A minibinder against the acyl-CoA thioester hydrolase YciA

The target was YciA, a bacterial enzyme that hydrolyses acyl-CoA thioesters. Its site comprised a helical face rich in small and nonpolar side chains, the edge of a neighbouring strand, and the surrounding loops.

Target sequence: MNEFEQEDPIPQGDLALQITALPRETNGFGDIYGGWLVAQMDLAGTAMASRIAGGRVATVAIDRMAFLVPVAVGAQLSFYTQTVAVGRSSVRLLVEVWSDDPLTSEWRKVTEAVFVFVAIDASGRTRPLATRA

Starting binder, 86 residues: MSKREKIIEKLMEELLPLAEELAKRRIKELEEEYDVELVPLSTQEVAIPNPKDPNEVTVVVTLIYKNPKKPGEYVFITVGEPVNFS

Predicted complex (target, then binder):
Amino acid sequence: MNEFEQEDPIPQGDLALQITALPRETNGFGDIYGGWLVAQMDLAGTAMASRIAGGRVATVAIDRMAFLVPVAVGAQLSFYTQTVAVGRSSVRLLVEVWSDDPLTSEWRKVTEAVFVFVAIDASGRTRPLATRA
Amino acid sequence: MSKREKIIEKLMEELLPLAEELAKRRIKELEEEYDVELVPLSTQEVAIPNPKDPNEVTVVVTLIYKNPKKPGEYVFITVGEPVNFS
């Protein structure tokens, strides 16, 4: 457990996912750190968007605008989401990734990106957020 | 396997073909738009607990594609659905 958290700025939004960057977790990607990190951001956003939509969601935008910074194996990563906009069928979330280095106690933002999710029904068709899939 | 695990597994089985159908359309669109070939890399099926509600889990299925000629380019097709066990 971290003994002291001192940060300026602090993460924006709600904690959605917290993981440690392990060698096994990065297997299967051609760009181990970049591809893996974006995949985790998408998982965090999807989890939060599904709660907001109260049902099934899908990521509709391929967010190539992710700001990627090298992440060391063993780093603890915390993923925060903040609702940026809610449309008729869509949720736009800012996903921030923060790292806590257990040796130095540094707390820094590693990257952030905006992801777009849409609510879908059981057949995969877009639905208004007021309707469950 | 527990009852919760069986429910989660069944939802993963339901979401996977949906993700595959979405991927067929989206990957084809991207390949045509950018004149690239995107190949499957991996499939991830995870259950993500809600940190604020231990009875809520989001089941997520992600299909990952890559551009074999540009090793930094990935496409993610992701579908998620919450499940409440209360």
């Amino acid at each position: 457990m971290n003994e002291f958290e001192q940060e300026d700025p602090i993460p924006q939004g709600d904690l959605a996912l917290q993981i440690t960057a392990l060698p096994r977790e990065t297997n299967g990607f051609g760009d181990i750190y970049g591809g893996w990190l974006v995949a985790q951001m998408d998982l965090a956003g999807t989890a939060m968007a599904s709660r907001i939509a109260g049902g099934r969601v899908a990521t509709v935008a391929i967010d190539r605008m992710a700001f990627l910074v090298p992440v060391a194996v063993g780093a603890q990563l915390s993923f925060y989401t903040q609702t940026v906009a809610v449309g008729r069928s869509s949720v736009r979330l800012l996903v921030e990734v923060w790292s806590d280095d257990p040796l130095t106690s540094e707390w820094r933002k590693v990257t952030e990106a905006v992801f777009v999710f849409v609510a879908i029904d059981a057949s995969g068709r877009t639905r208004p957020l007021a309707t469950r899939a | 396997m527990s009852k919760r695990e069986k429910i989660i597994e069944k939802l993963m089985e339901e979401l996977l073909p949906l993700a595959e159908e979405l991927a067929k359309r989206r990957i084809k669109e991207l390949e045509e738009e950018y004149d690239v070939e995107l190949v499957p890399l991996s499939t991830q099926e995870v259950a993500i607990p809600n940190p604020k509600d231990p009875n809520e889990v989001t089941v997520v299925v992600t299909l990952i594609y890559k551009n074999p000629k540009k090793p930094g380019e990935y496409v993610f097709i992701t579908v998620g659905e919450p499940v409440n066990f209360s």

The binder laid three strands across the target's helical face, pairing the third with the strand edge, while its first helix reached target Arg56. All structures and binding outcomes here were predicted by computer, and none was measured. Each mutant was made from, and compared with, the best design up to that point, called the working design.

Our model estimated that changing binder proline 82 to arginine greatly diminished binding. The proline, in the third strand, had rested against target Ser50 and Gly55, and the mutant could not be placed reliably on the target. A long, positive side chain probably suited neither this close fit nor the nearby target arginines.

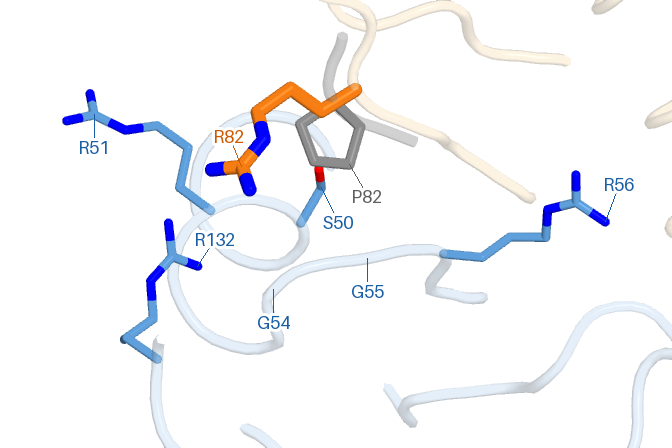
Proline 82 to arginine near target Ser50, Arg51, Gly55 and Arg56, with the old side chain gray, the new one orange and target residues blue. The close-ups each come from a single predicted structure, whose polar contacts are dashed; only those that persist from model to model count as bonds in the text.

When introduced into the binder, glycine 80 to methionine was predicted to impair binding severely. The glycine had joined the third strand to target Val57 through a backbone hydrogen bond. Methionine gave no dependable bound structure, suggesting that the paired strands left little room for a side chain.

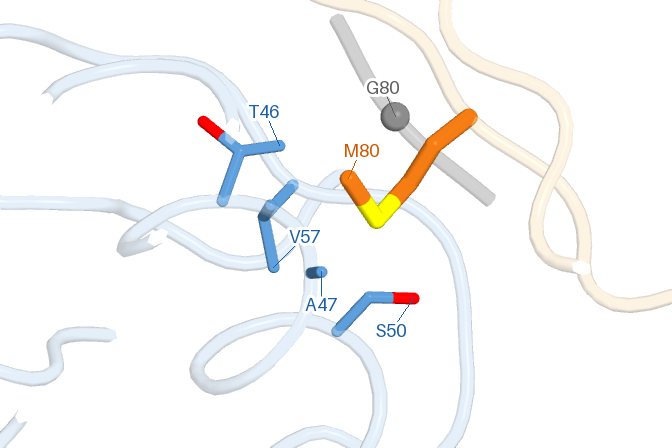
Glycine 80 to methionine, with target Thr46, Ala47, Ser50 and Val57.

If leucine 22 to lysine and tyrosine 34 to phenylalanine were made together, the model indicated, binding would be badly compromised. Both lay in the binder's first helix, where Leu22 had only grazed target Ala58, Ile120 and Gly124, and Tyr34 had made no lasting contact. No convincing complex emerged. A charge in nonpolar surroundings may have been costly, but neither substitution was tested alone.

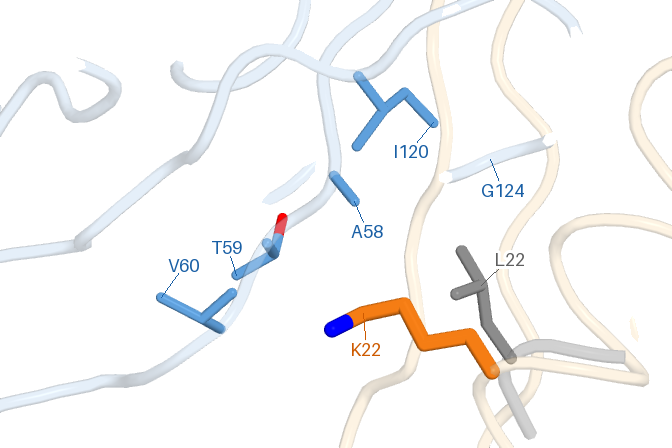
Leucine 22 to lysine, with target Ala58, Ile120 and Gly124.

Introduced into the binder's first strand, serine 42 to tyrosine was a roughly neutral change for predicted binding. The serine had no regular partner on the target, whereas the tyrosine lay against target Phe29. Elsewhere, binder Glu14 lost its salt bridge to target Arg56, perhaps cancelling any gain from the aromatic contact. The serine stayed.

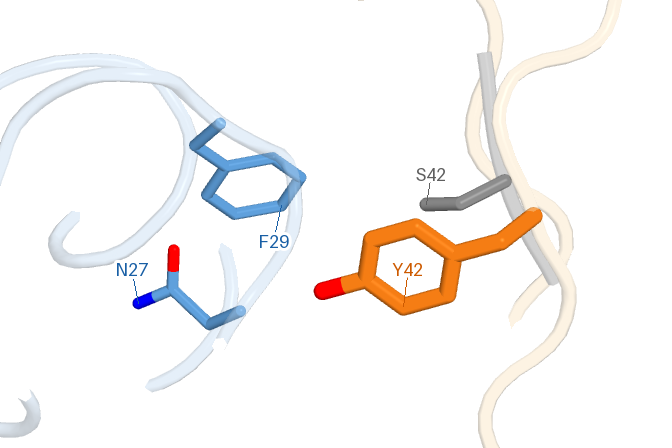
Serine 42 to tyrosine, with target Asn27 and Phe29.

The arginine 25 to glutamate mutant was predicted to bind more avidly than the working design, and replaced it. The arginine, in the first helix, had just brushed target Gly124, and the glutamate made no persistent contact, so direct contacts did not explain the gain. A more negative helix may have suited a site bearing arginines.

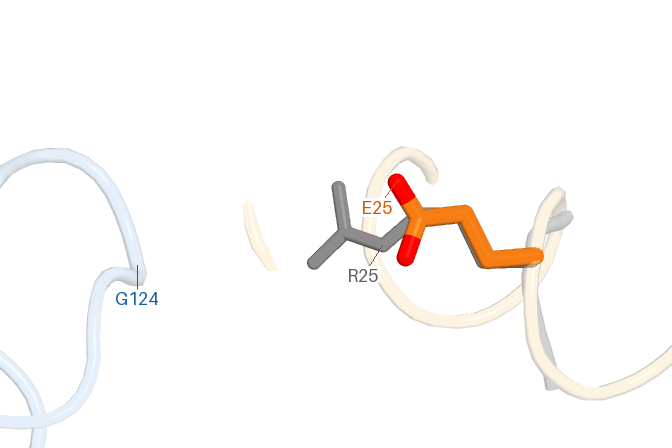
Arginine 25 to glutamate, with target Gly124.

Proline 51 to tryptophan in the binder was expected to lower affinity. Both residues reached from the loop between the first two strands to target Leu15 and Ala16. The larger ring therefore found no new partner, and the loop may have lost useful rigidity along with its proline.

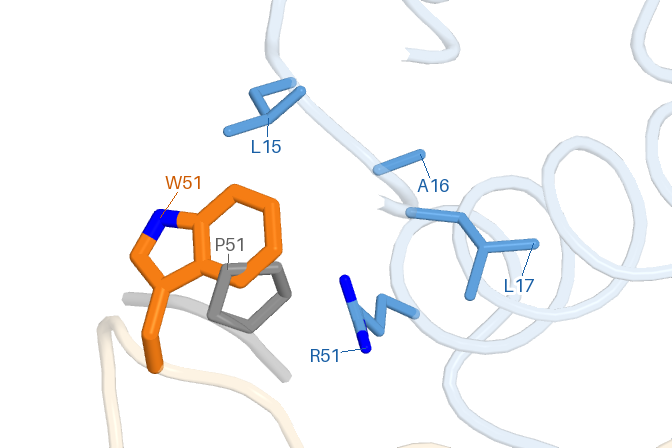
Proline 51 to tryptophan, with target Leu15, Ala16, Leu17 and Arg51.

Our model estimated that phenylalanine 76 to tyrosine boosted binding. This third-strand ring still sat against target Val38 and Ala39, and now also formed a hydrogen bond to the backbone of target Gly35. The added hydroxyl apparently supplied a polar anchor without disturbing the nonpolar fit. Tyr76 joined Glu25 in the working design.

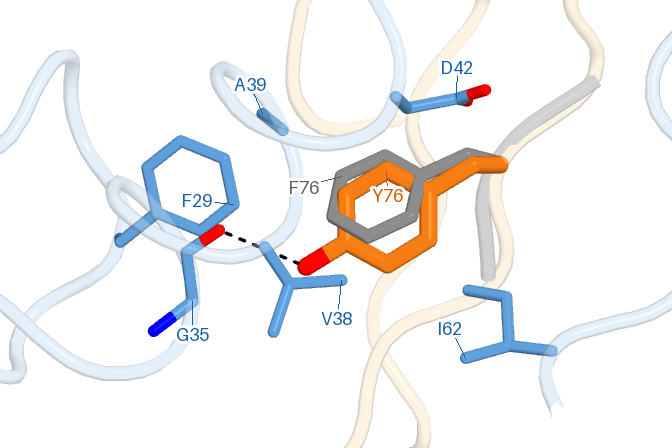
Phenylalanine 76 to tyrosine, with target Gly35, Val38 and Ala39.

When introduced into the binder, glycine 80 to threonine sharply impaired modelled binding. Where glycine had paired with the backbone of target Val57, the mutant had no trustworthy binding position. Threonine is normally comfortable in strands, so this result and the earlier one with methionine pointed to a lack of space.

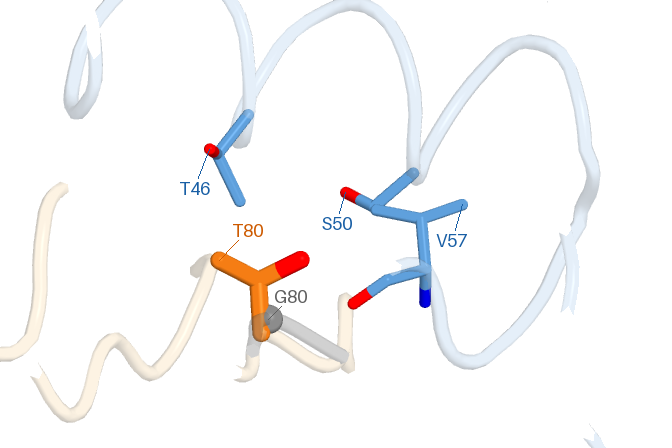
Glycine 80 to threonine, overlaid on the earlier design's pose, with target Thr46, Ser50 and Val57.

If glutamate 45 to lysine were made, binding would be expected to suffer greatly. Neither residue at this first-strand position engaged the target consistently. Binder Leu18 gained contact with target Ile120, but binder Leu41 left target Gly28 and Phe29, and binder Ile64 also left Phe29. The charge reversal may have shifted the sheet away from that loop, although the contacts did not reveal how.

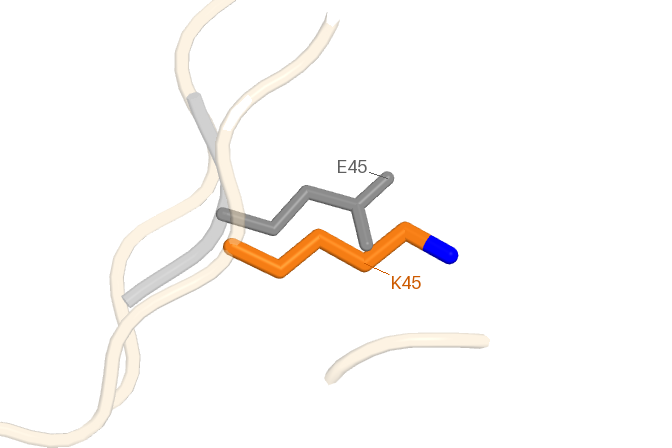
Glutamate 45 to lysine, with no target residue near enough to draw.

Introduced together into the first helix, leucine 15 to tyrosine and leucine 18 to isoleucine were a major setback for predicted binding. Both leucines had leaned on target Arg56, and the model could not settle on a complex without them. The bulky ring or the branched isoleucine, which is less suited to helices, could have spoiled that packing, but their effects were not separated.

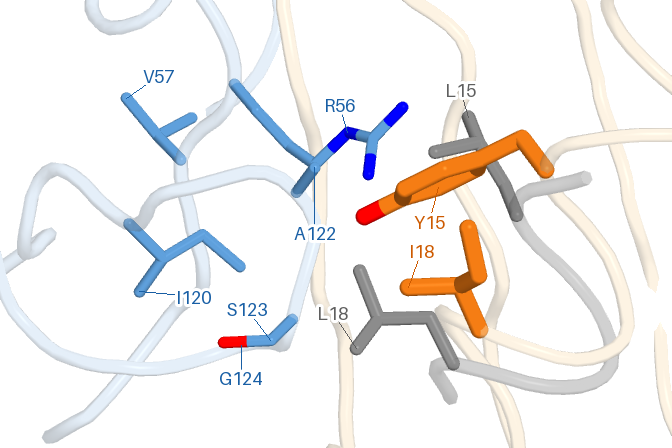
Leucine 15 to tyrosine and leucine 18 to isoleucine, overlaid on the earlier design's pose, with target Arg56, Ile120 and Gly124.

The isoleucine 48 to phenylalanine mutant was predicted to bind far less avidly than the working design. The ring kept this first-strand position in touch with target Leu43 and Ala47, but binder Thr58 lost its hydrogen bond to target Ser50. The extra bulk may have propped the sheet away from the target helix.

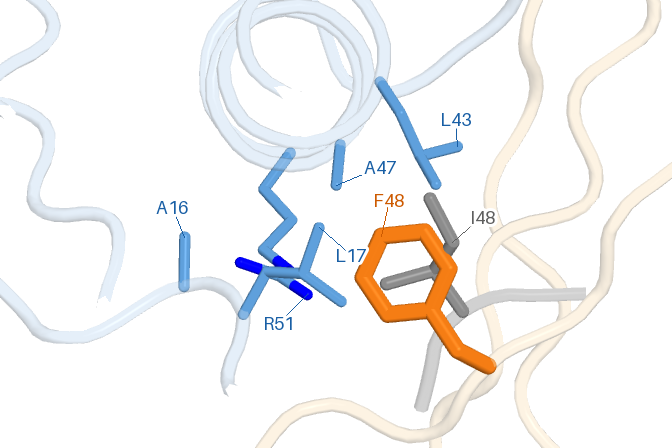
Isoleucine 48 to phenylalanine, with target Leu43, Ala47 and Arg51.

Isoleucine 48 to proline in the binder was expected to lower affinity steeply. Proline retained the contact with target Leu43 but not Ala47, and the bond from binder Thr58 to target Ser50 again disappeared. Lacking a backbone amide hydrogen, proline may have distorted the strand. Both replacements suggested that shape mattered here as well as nonpolar character.

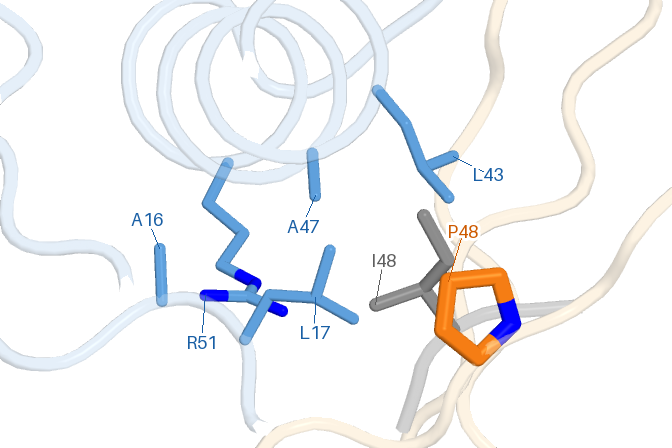
Isoleucine 48 to proline, with target Leu43, Ala47 and Arg51.

Our model estimated that isoleucine 64 to phenylalanine greatly diminished binding. This second-strand residue switched its contact from target Phe29 to target Ala39, while binder Tyr74 lost both its packing against Phe29 and its hydrogen bond to that residue's backbone. The new ring seemed to disrupt the cluster around the target loop.

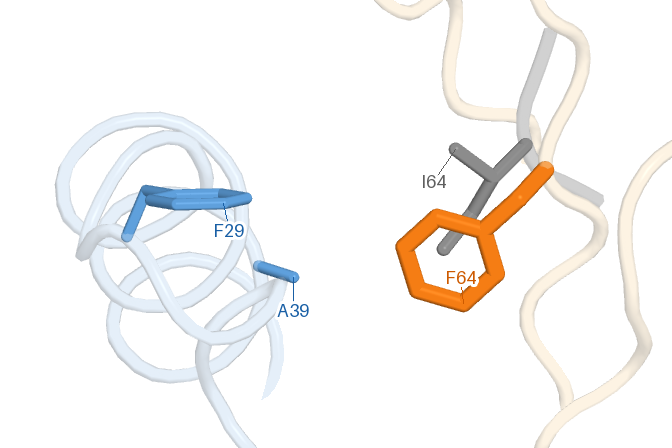
Isoleucine 64 to phenylalanine, with target Phe29 and Ala39.

When introduced together, leucine 18 to glutamine and threonine 58 to serine improved predicted binding, and both entered the working design. In the first helix, Gln18 preserved the leucine's packing against target Arg56 and added hydrogen bonds to it and to the backbone of target Asp121 and Ala122. In the second strand, Ser58 kept the threonine's contacts with target Ala47 and Ser50, adding hydrogen bonds to the Ala47 backbone and target Arg51. That arginine also gained a backbone hydrogen bond with binder Ile48, while losing its salt bridge to binder Glu56. The richer polar network plausibly explained the gain, though neither substitution could be credited alone.

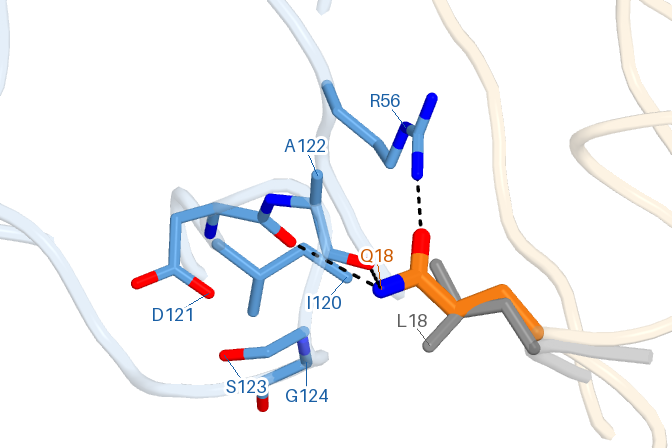
Leucine 18 to glutamine, with target Arg56, Asp121 and Ala122.

If valine 79 to tyrosine were made, binding would be severely compromised, according to the model. The third-strand valine had touched target Arg56, whereas tyrosine reached target Ala58 and Ile120. Binder Gln18 lost its packing against Arg56 and its bond to target Ala122, and binder Leu41 left target Phe29. New contacts from binder Leu22 to target Ser123 and binder Lys52 to target Asp14 did not compensate. The large ring probably displaced its well-fitted neighbours.

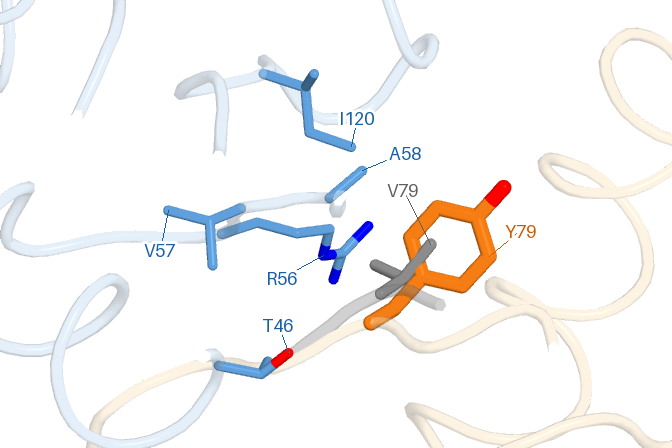
Valine 79 to tyrosine, with target Arg56, Ala58 and Ile120.

Introduced as a pair, glutamate 14 to arginine and glutamate 81 to leucine were a large setback for computed binding. The glutamates had formed salt bridges to target Arg56 from the first helix and third strand, and the mutant yielded no credible bound arrangement. Removing both acids while adding a positive charge probably made this region inhospitable to Arg56, though each substitution's share was unknown.

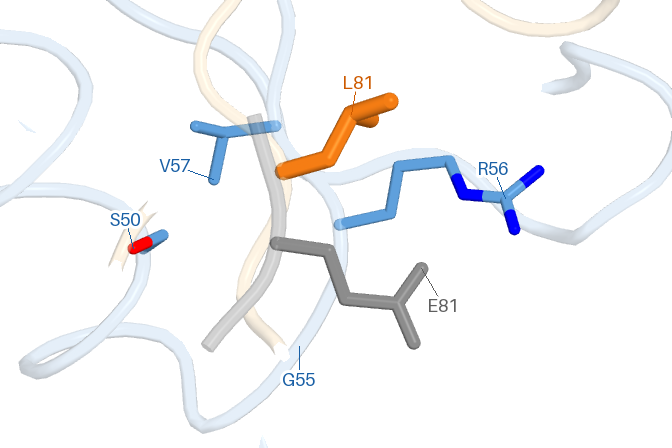
Glutamate 81 to leucine, overlaid on the earlier design's pose, with target Gly55, Arg56 and Val57.

The lysine 66 to arginine mutant was predicted to bind about as well as the working design and was not carried forward. Neither side chain at this second-strand position held a contact with the target. Exchanging one flexible, positive residue for another presumably altered little.

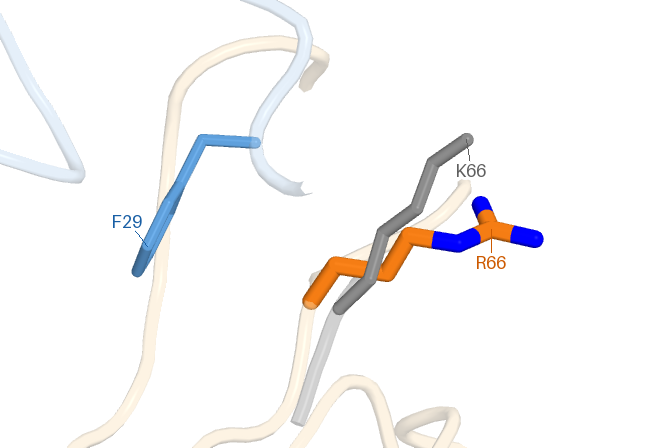
Lysine 66 to arginine, with target Phe29.

Lysine 66 to tryptophan in the binder was expected to lower affinity greatly. Tryptophan likewise had no sustained target contact, and the only difference, a new backbone hydrogen bond between binder Pro49 and target Arg51, did not explain the drop. Since arginine was tolerated, charge or flexibility may have mattered indirectly.

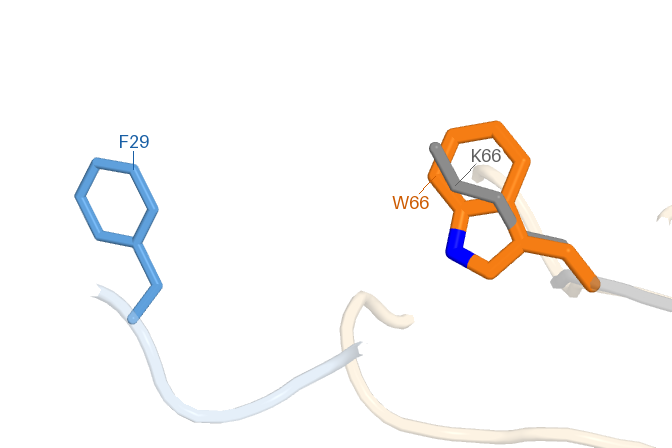
Lysine 66 to tryptophan, with target Phe29.

Our model estimated that proline 82 to glycine strongly diminished binding. The proline's packing against target Ser50 and Gly55 dwindled to a faint touch on Ser50, although binder Glu81 picked up contact with Gly55. Taken with the arginine mutant, this suggested that the position needed a compact, rigid ring to fill the space without crowding it.

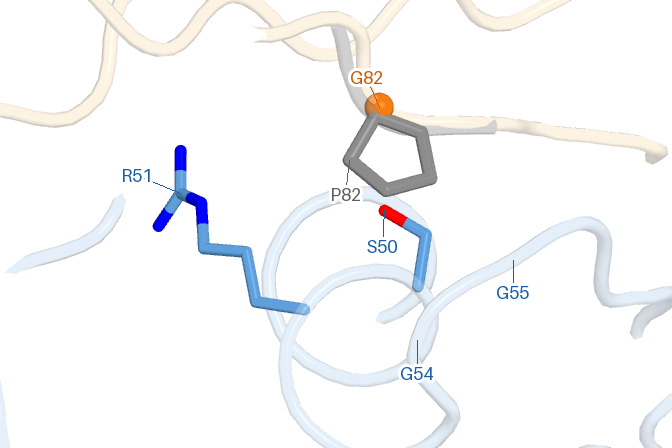
Proline 82 to glycine, with target Ser50, Arg51, Gly54 and Gly55.

The best design overall carried leucine 18 to glutamine, arginine 25 to glutamate, threonine 58 to serine and phenylalanine 76 to tyrosine. It was predicted to bind far better than the starting binder, and its interface was modelled with confidence.

Final sequence: MSKREKIIEKLMEELLPQAEELAKERIKELEEEYDVELVPLSTQEVAIPNPKDPNEVSVVVTLIYKNPKKPGEYVYITVGEPVNFS

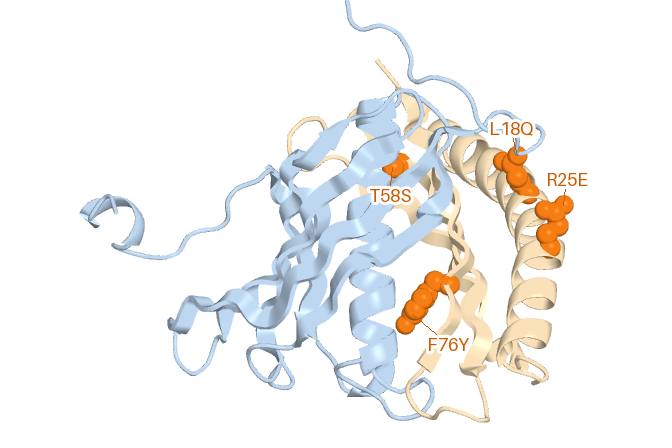
The whole final complex, with the target pale blue, the binder pale orange and the side chains that differ from the start shown as orange spheres.

Against this target, the predictions favored a closely fitted sheet, with binder Thr78 and Gly80 pairing backbone to backbone with target Thr59 and Val57. Along that strand they preferred a modest valine at 79, glycine at 80 and proline at 82. Binder Val46, Ile48 and Val60 provided aliphatic cover around target Leu43 and Ala47, while binder Leu41 and Tyr74 held target Phe29.

Around this core, the predictions favored polar groups that added hydrogen bonds while preserving packing: tyrosine at binder position 76, and glutamine at 18 together with serine at 58. Target Arg56 was best accommodated by the acids at binder positions 14 and 81, with binder Leu15, Gln18 and Val79 packed against it. Glutamate was also preferred to the positive residues compared with it at 25 and 45, despite making no steady contact. The changes to avoid were larger residues at 80, loss of proline at 82, proline at 48, bulky aromatics at 48, 51, 64, 66 or 79, and removal of the acidic pair beside target Arg56.